# Designing a minibinder for a stress responsive alpha-beta barrel protein

The target is a stress responsive alpha-beta barrel domain-containing protein from Bacillota.

Target sequence: MIKHIVAWNFKEEISQEENCNNAKKVKEELEGLKAKIKEIRTIEVIIEPLKSGSFDVVLVSEFDSVETLQAYQIHEEHLRVSSFVGSVLRNRKCIDYEI

Starting binder sequence: GPYSDLARRLRRDRRGANRRNRAVISRFITYVELLQQRSRAAERRRGSMSGAERARERAARRLRMQALRKAARAFRRIVRTGSSEGAANEVFVA

Predicted structure:
């Protein structure tokens, strides 16, 4: 089983209010992929992580295998949502590991 | 075609790449080939698609071509700089 964790920061030029609204939409769109992409085992987006951490938005997801993670990454719904995420967030970091 | 052209360039560069760059280039090859498989599957079904299905496929094809361009751009940076640092993050957003 594969854990796929992605973290981002807000863009500096975007207001705090707009960043808050964008974070909510990112959470809604990414978590909504669960119903659209069968390969996703679990998916959760954290939009108010503890302030002691370095990131503003965190995706935590699970896949059965590297193959199903890859199928998720090329799925057209993921491509659509990823375009929006990339337009409103920056500084992507990713950790993938086996459980 | 554009998928095959990029995959061929990626494989050529992989042969001479260091271990870290080779790993990233291999991920890009898999990604490009999976995008190609989706495009070919859609092509085989074109004649049986409804108008609504064709409209959805045109949008999906645009998204796949955008993804291919991102992969090509990230690859060109690896070639130019000799470093794969950050390249995966440019291609794989979520």
């Amino acid at each position: 089983m594969i854990k796929h964790i992605v973290a981002w920061n807000f863009k500096e030029e975007i207001s705090q209010e707009e960043n808050c609204n964008n974070a909510k939409k990112v959470k809604e769109e990414l978590e909504g992929l669960k119903a659209k992409i069968k390969e996703i085992r679990t998916i959760e987006v954290i939009i108010e992580p503890l302030k002691s951490g370095s990131f503003d938005v965190v995706l935590v997801s699970e896949f059965d295998s590297v193959e199903t993670l890859q199928a998720y990454q090329i799925h057209e719904e993921h491509l659509r949502v990823s375009s929006f995420v990339g337009s409103v967030l920056r500084n992507r970091k990713c950790i993938d590991y086996e459980i | 075609g554009p998928y095959s052209d990029l995959a061929r360039r990626l494989r050529r560069d992989r042969r001479g790449a260091n271990r870290r760059n080779r790993a990233v280039i291999s991920r890009f090859i898999t990604y490009v080939e999976l995008l190609q498989q989706r495009s070919r599957a859609a092509e085989r079904r074109r004649g049986s698609m409804s108008g609504a299905e064709r409209a959805r496929e045109r949008a999906a094809r645009r998204l796949r071509m955008q993804a291919l361009r991102k992969a090509a751009r990230a690859f060109r940076r690896i070639v130019r700089t000799g470093s794969s640092e950050g390249a995966a993050n440019e291609v794989f957003v979520a």

Every structure here, and every verdict on whether a change helps, harms or preserves binding, is computed rather than measured.

## N21D and R27Y

Does the binder bind the target better with N21D and R27Y?

Result: No, it is predicted to bind far worse, so the starting design remains the baseline. Neither Asn21 nor Arg27, in binder helix 2, has a steady target contact. The variant cannot be placed reliably on the target, so contacts do not explain the loss.

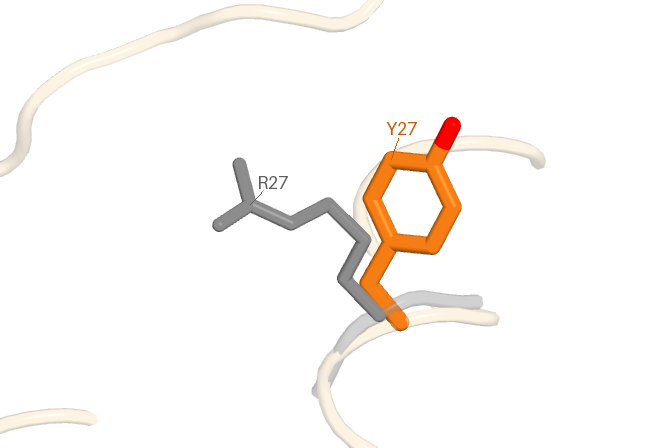
R27Y laid onto the earlier pose, with the old side chain gray and the new one orange; target residues, blue in close-ups, are too distant to appear. Here and below, any dashes link polar atoms that lie close in one sampled model; the text follows the consensus of the predictions, so the two can differ.

## Y31L and N89D

Is binding enhanced by the Y31L and N89D variant?

Result: No, predicted binding is essentially unaltered, and the baseline stays. In binder helix 2, Leu31 rests against target Ile74 as tyrosine did. In helix 4, Asp89 trades asparagine's hydrogen bonds with target Arg92 for a salt bridge, plausibly an even exchange.

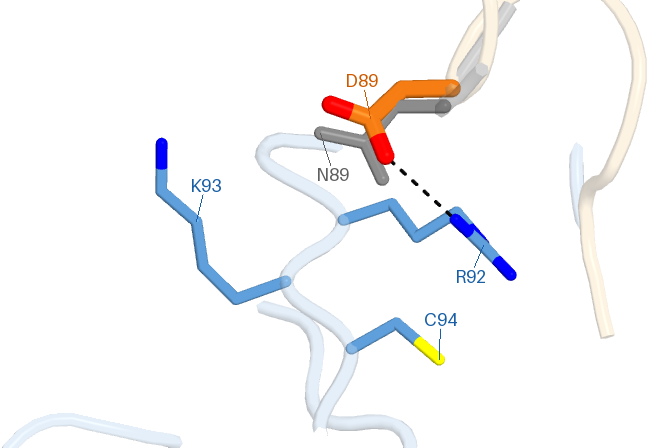
N89D beside target Arg92, Lys93 and Cys94.

## A67F and V93S

Do A67F and V93S rate as positive, negative, or null for affinity?

Result: Positive, by prediction, and both enter the baseline. In binder helix 3, Ala67 meets only target Leu79, while the larger Phe67 also reaches Ile74. In the binder's terminal loop, Ser93 gives up valine's packing against target Ser82 and Val85, and its backbone hydrogen bonding moves from target Arg92 to Trp8 and Ser82. Binder Tyr31 gains contacts while Phe92 and Ala94 lose some. Fuller hydrophobic coverage, a reseated loop, or both may account for the gain.

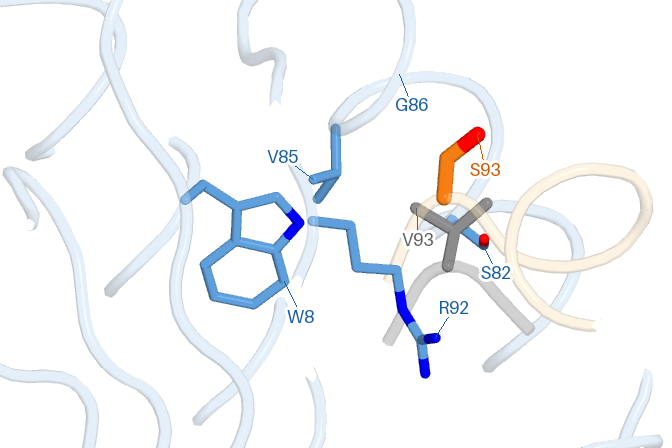
V93S with target Trp8, Ser82, Val85 and Arg92.

## L34V and A94M

Does the binder bind better with L34V and A94M?

Result: No, modelled binding is far worse, and neither is kept. In binder helix 2, the shorter Val34 retains target Ile74 but loses Gln70. At the binder's end, Met94 extends alanine's packing to target Trp8, Leu30, His78 and Val81. However, binder Leu35 and Arg38 stop packing against target Ile74, so a looser helix 2 may outweigh the added contacts.

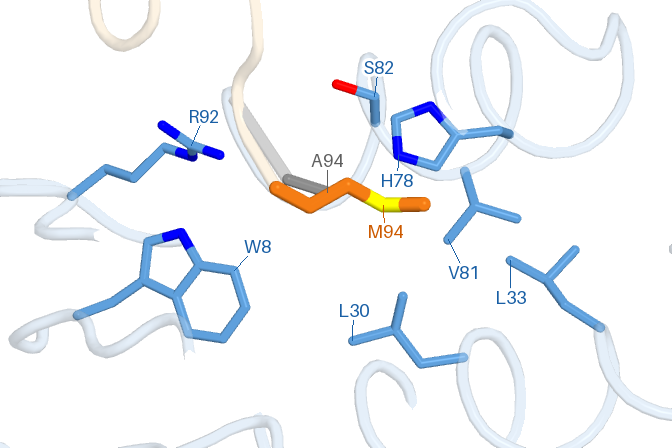
A94M among target Trp8, Leu30, His78, Val81 and Ser82.

## L63Y and F92Y

Is binding enhanced by L63Y and F92Y?

Result: No, predicted binding is greatly diminished, and the baseline stands. Binder Leu63, in helix 3, lies against target Leu79 and Arg80, and the binder's loop residue Phe92 against target Gln73. The variant has no dependable pose. Its new hydroxyl groups may be hard to accommodate, but no contacts are available to confirm this.

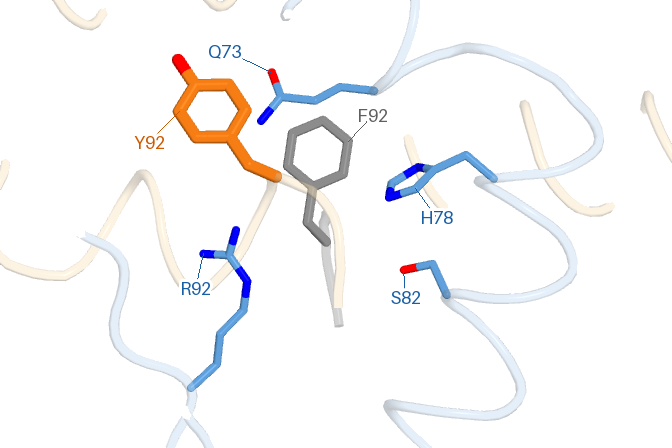
F92Y with target Gln73, His78, Ser82 and Arg92.

## R27Y and Y31L

Are R27Y and Y31L positive, negative, or null for affinity?

Result: Positive, according to the prediction, and both carry forward. Binder Arg27 only grazes the target, whereas Tyr27 lies against target Gln70 and Gln73 and hydrogen bonds to the latter. One turn along helix 2, Leu31 keeps target Gln70 and Ile74 but releases Gln73. The pair seems to divide the work, with tyrosine serving the polar amides and leucine the hydrophobic patch.

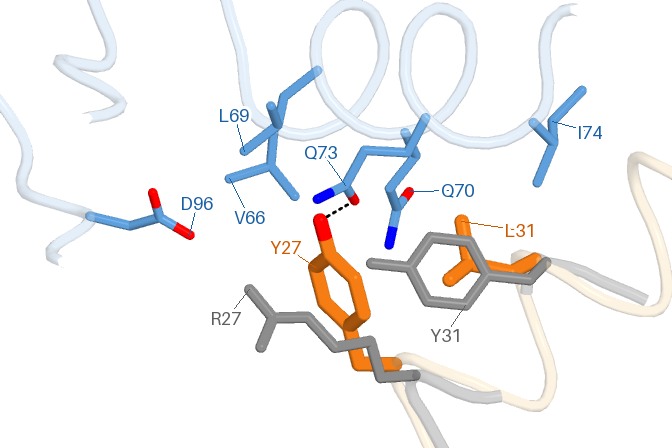
Y31L and R27Y facing target Gln70, Gln73 and Ile74.

## N89E and A94Y

Does the binder bind better with N89E and A94Y?

Result: No, it is expected to bind far worse, and both are dropped. Binder Glu89 still touches target Arg92 but lacks asparagine's hydrogen bonds. Binder Tyr94 leaves alanine's place at target Ser82 and Val85 and merely brushes Ser83, while binder Ser93 loses its backbone bonds to target Trp8 and Ser82. The bulky ring may be dislodging the loop.

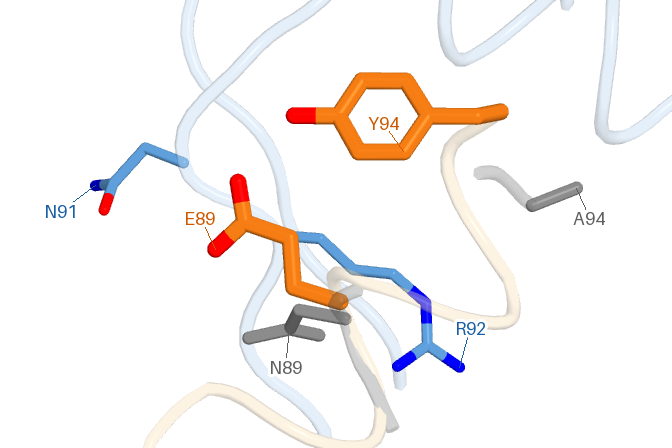
A94Y and N89E near target Asn91 and Arg92, with the old binder laid onto the new pose.

## A88L and N89D

Is binding enhanced by the A88L and N89D variant?

Result: Yes, predicted binding is enhanced, making this the baseline. In binder helix 4, Leu88 hardly meets target Arg92, like the alanine before it. Binder Asp89 replaces hydrogen bonds to that arginine with a salt bridge, and binder Phe92 gains packing and a backbone bond there. Charge pairing may steady the loop, but N89D brought no gain alongside Y31L, so it cannot take sole credit.

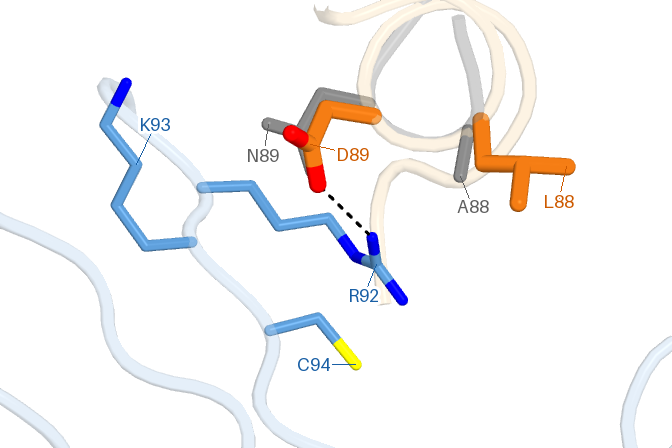
N89D and A88L beside target Arg92, Lys93 and Cys94.

## L35N and L63F

Do L35N and L63F rate as positive, negative, or null for affinity?

Result: Strongly negative, as computed, so the baseline holds. In binder helix 2, Leu35 presses against target Ile74, which the polar Asn35 scarcely reaches. Binder Phe63 keeps leucine's partners, target Leu79 and Arg80. Lost hydrophobic packing is a plausible cause, though the ring could also fit poorly.

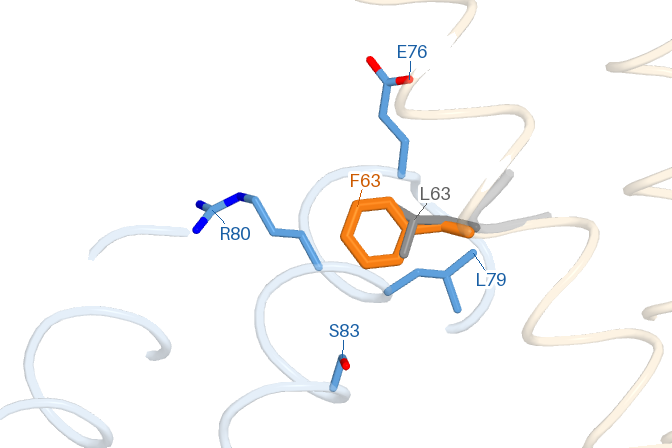
L63F with target Glu76, Leu79, Arg80 and Ser83.

## L34V and R38T

Does the binder bind better with L34V and R38T?

Result: No, predicted binding is far worse, and neither is retained. Binder Val34 again loses target Gln70. Farther along helix 2, Arg38 both lies against target Ile74 and forms a salt bridge with target Glu76, while the short, neutral Thr38 does neither. Lost reach and lost charge probably contribute.

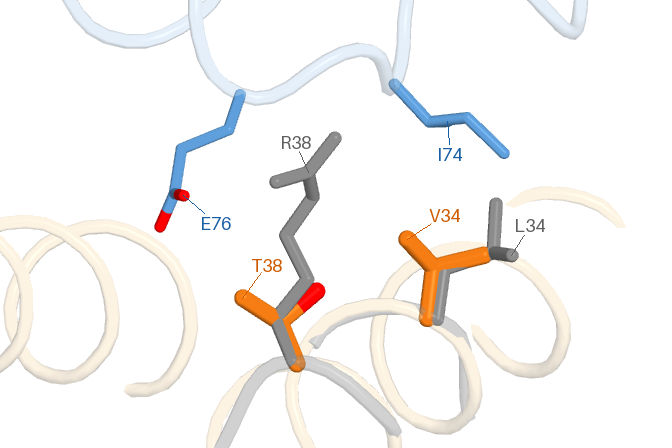
L34V and R38T near target Ile74 and Glu76, with the old binder laid onto the new pose.

## F92I and A94G

Is binding enhanced by F92I and A94G?

Result: No, modelled binding is diminished, and the baseline is unchanged. Binder Ile92 preserves phenylalanine's contacts with target Gln73 and Arg92. Binder Gly94 finds backbone bonds to target His4, His78 and Arg92 but loses alanine's hold on Ser82 and Val85. Removing the methyl group may cost packing and make the tail more flexible.

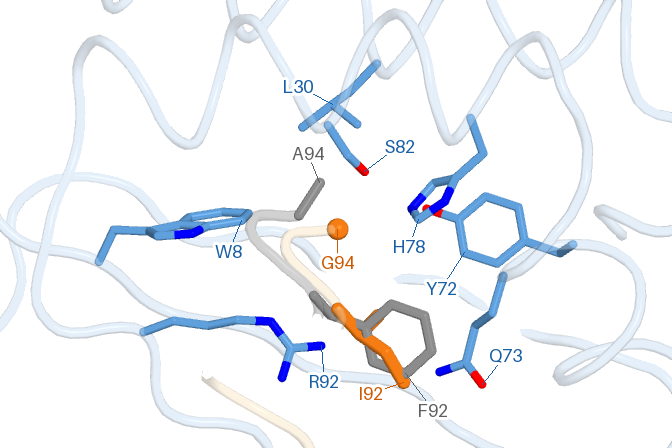
A94G and F92I among target Trp8, Gln73, His78, Ser82 and Arg92.

## Y27R and F92L

Are Y27R and F92L positive, negative, or null for affinity?

Result: Null, most likely, since predicted affinity is about the same; the baseline stays. Binder Arg27 touches target Gln70 but loses tyrosine's contacts with Gln73. Binder Leu92 still meets target Gln73 and Arg92, while its backbone bond shifts to target Ser82. Both replacements may be tolerated, or their effects may cancel.

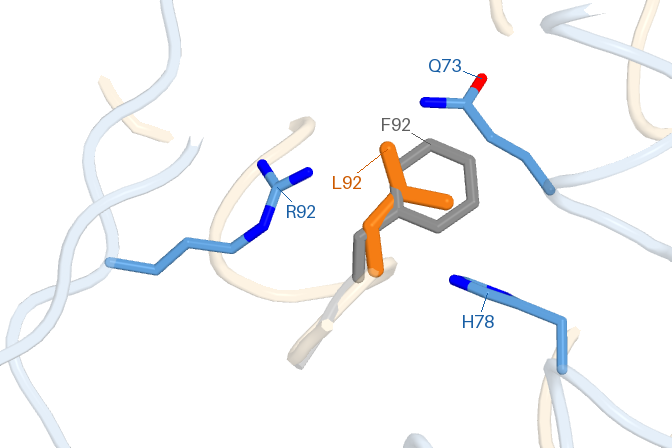
F92L with target Gln73, His78 and Arg92.

## L31Y and F67A

Does the binder bind better with L31Y and F67A?

Result: No, it is predicted to bind worse, so neither reversion is kept. Binder Tyr31 retains target Ile74 but loses Gln70, and binder Ala67 retains target Leu79 but loses Ile74. Binder Tyr27 also stops packing against target Gln73. Thinner coverage of this target surface probably explains the decline.

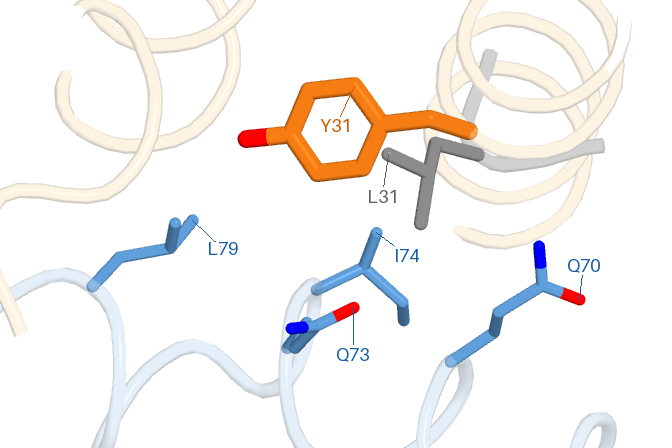
L31Y with target Gln70, Gln73, Ile74 and Leu79.

## Q66R and A71I

Is binding enhanced by the Q66R and A71I variant?

Result: Yes, computed binding is enhanced, and both join the baseline. In binder helix 3, Gln66 has no lasting target contact, while the longer Arg66 hydrogen bonds to target Ser83. Binder position 71 makes no steady contact as either alanine or isoleucine. The new bond may help, but an indirect effect of Ile71 cannot be excluded.

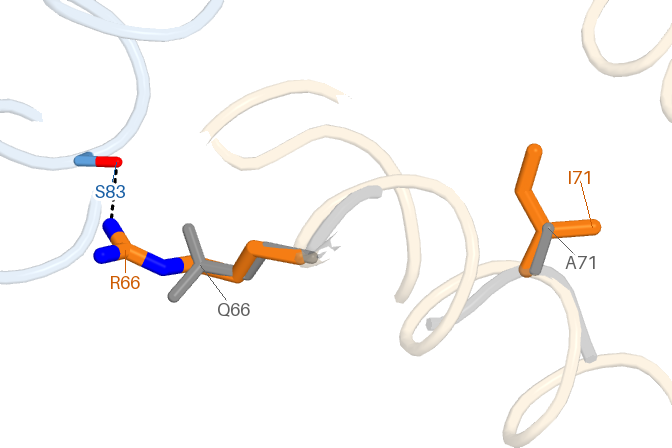
Q66R and A71I, shown with target Ser83.

## Y27W and D89H

Do Y27W and D89H rate as positive, negative, or null for affinity?

Result: Strongly negative, by prediction, and both are discarded. Binder Trp27 keeps tyrosine's contacts and adds target Val66 and Leu69. Binder His89 loses the salt bridge to target Arg92, and the terminal loop loses backbone bonds to target Arg92 and Trp8. The larger ring apparently cannot compensate for a weakened anchor elsewhere.

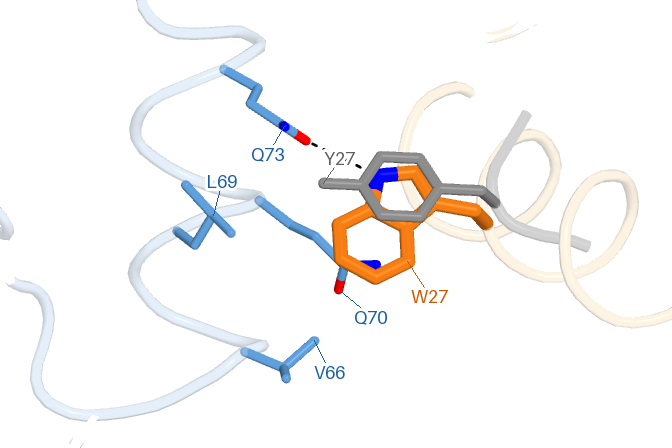
Y27W against target Val66, Leu69, Gln70 and Gln73.

## L34W and A60K

Does the binder bind better with L34W and A60K?

Result: No, expected binding is far worse, and the baseline stands. Binder Trp34 adds target Glu67 and Ala71 to leucine's contacts. In binder helix 3, Lys60 touches target Glu76 as alanine did, without forming a salt bridge. The terminal loop gains a backbone bond to target Ser82 but loses those to Arg92 and Trp8, suggesting that added bulk shifts how the binder sits.

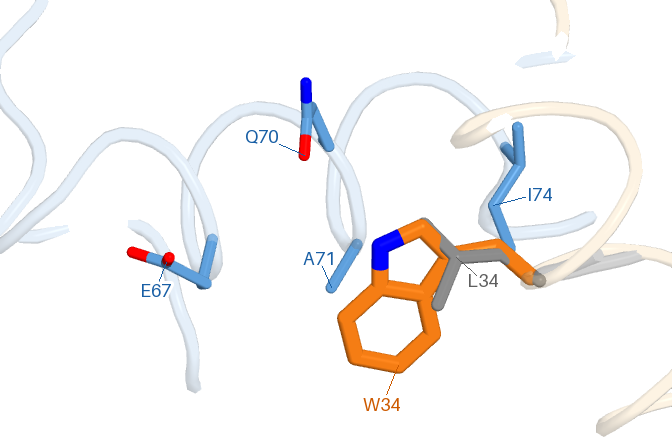
L34W against target Glu67, Gln70, Ala71 and Ile74.

## L34F and L63H

Is binding enhanced by L34F and L63H?

Result: No, predicted binding is diminished, and neither is adopted. Binder Phe34 adds target Ala71 to leucine's contacts, and binder His63 keeps target Leu79 and Arg80. Binder Phe92 loses its backbone bond to target Arg92. The ring at position 34 may disturb the fit, or polar histidine may suit target Leu79 less well than leucine does.

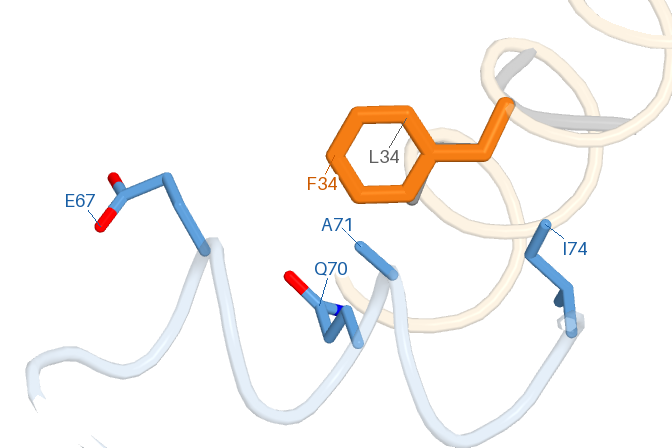
L34F with target Glu67, Gln70, Ala71 and Ile74.

## The final design and what the target favors

The best design carries R27Y, Y31L, Q66R, A67F, A71I, A88L, N89D and V93S. It is predicted to bind far better than the starting design, with a confidently modelled interface.

Final binder sequence: GPYSDLARRLRRDRRGANRRNRAVISYFITLVELLQQRSRAAERRRGSMSGAERARERAARRLRMRFLRKIARAFRRIVRTGSSEGALDEVFSA

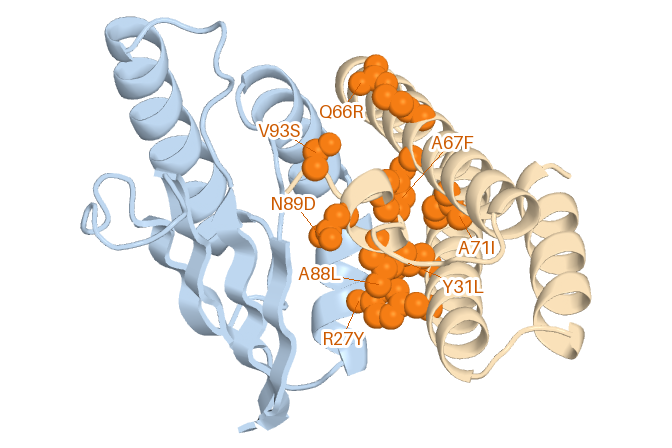
The final complex, with the target pale blue, the binder pale orange and side chains that differ from the start as orange spheres.

The predictions favor hydrophobic cover over target Ile74 and Leu79, supplied by binder leucines at 31, 34, 35 and 63 and phenylalanine at 67. Polar partners surround this patch: binder Tyr27 with target Gln73, binder Arg38 with target Glu76, binder Arg66 with target Ser83, and binder Asp89 with target Arg92. In the binder's terminal loop, they favor a hydrophobic residue at 92, phenylalanine or perhaps leucine, followed by small Ser93 and Ala94, whose backbones together engage target Trp8 and Ser82.

Because replacements come in pairs, warnings about single binder positions are inferences. The predictions disfavor variants that shrink or enlarge Leu34, put a ring at 63 or a polar residue at 35, shorten Arg38 or Phe67, place glutamate or histidine at 89, or exchange Ala94 for glycine or a large side chain. Extra contacts from a bulky residue are not enough: the predictions favor keeping both the helices and the terminal loop seated.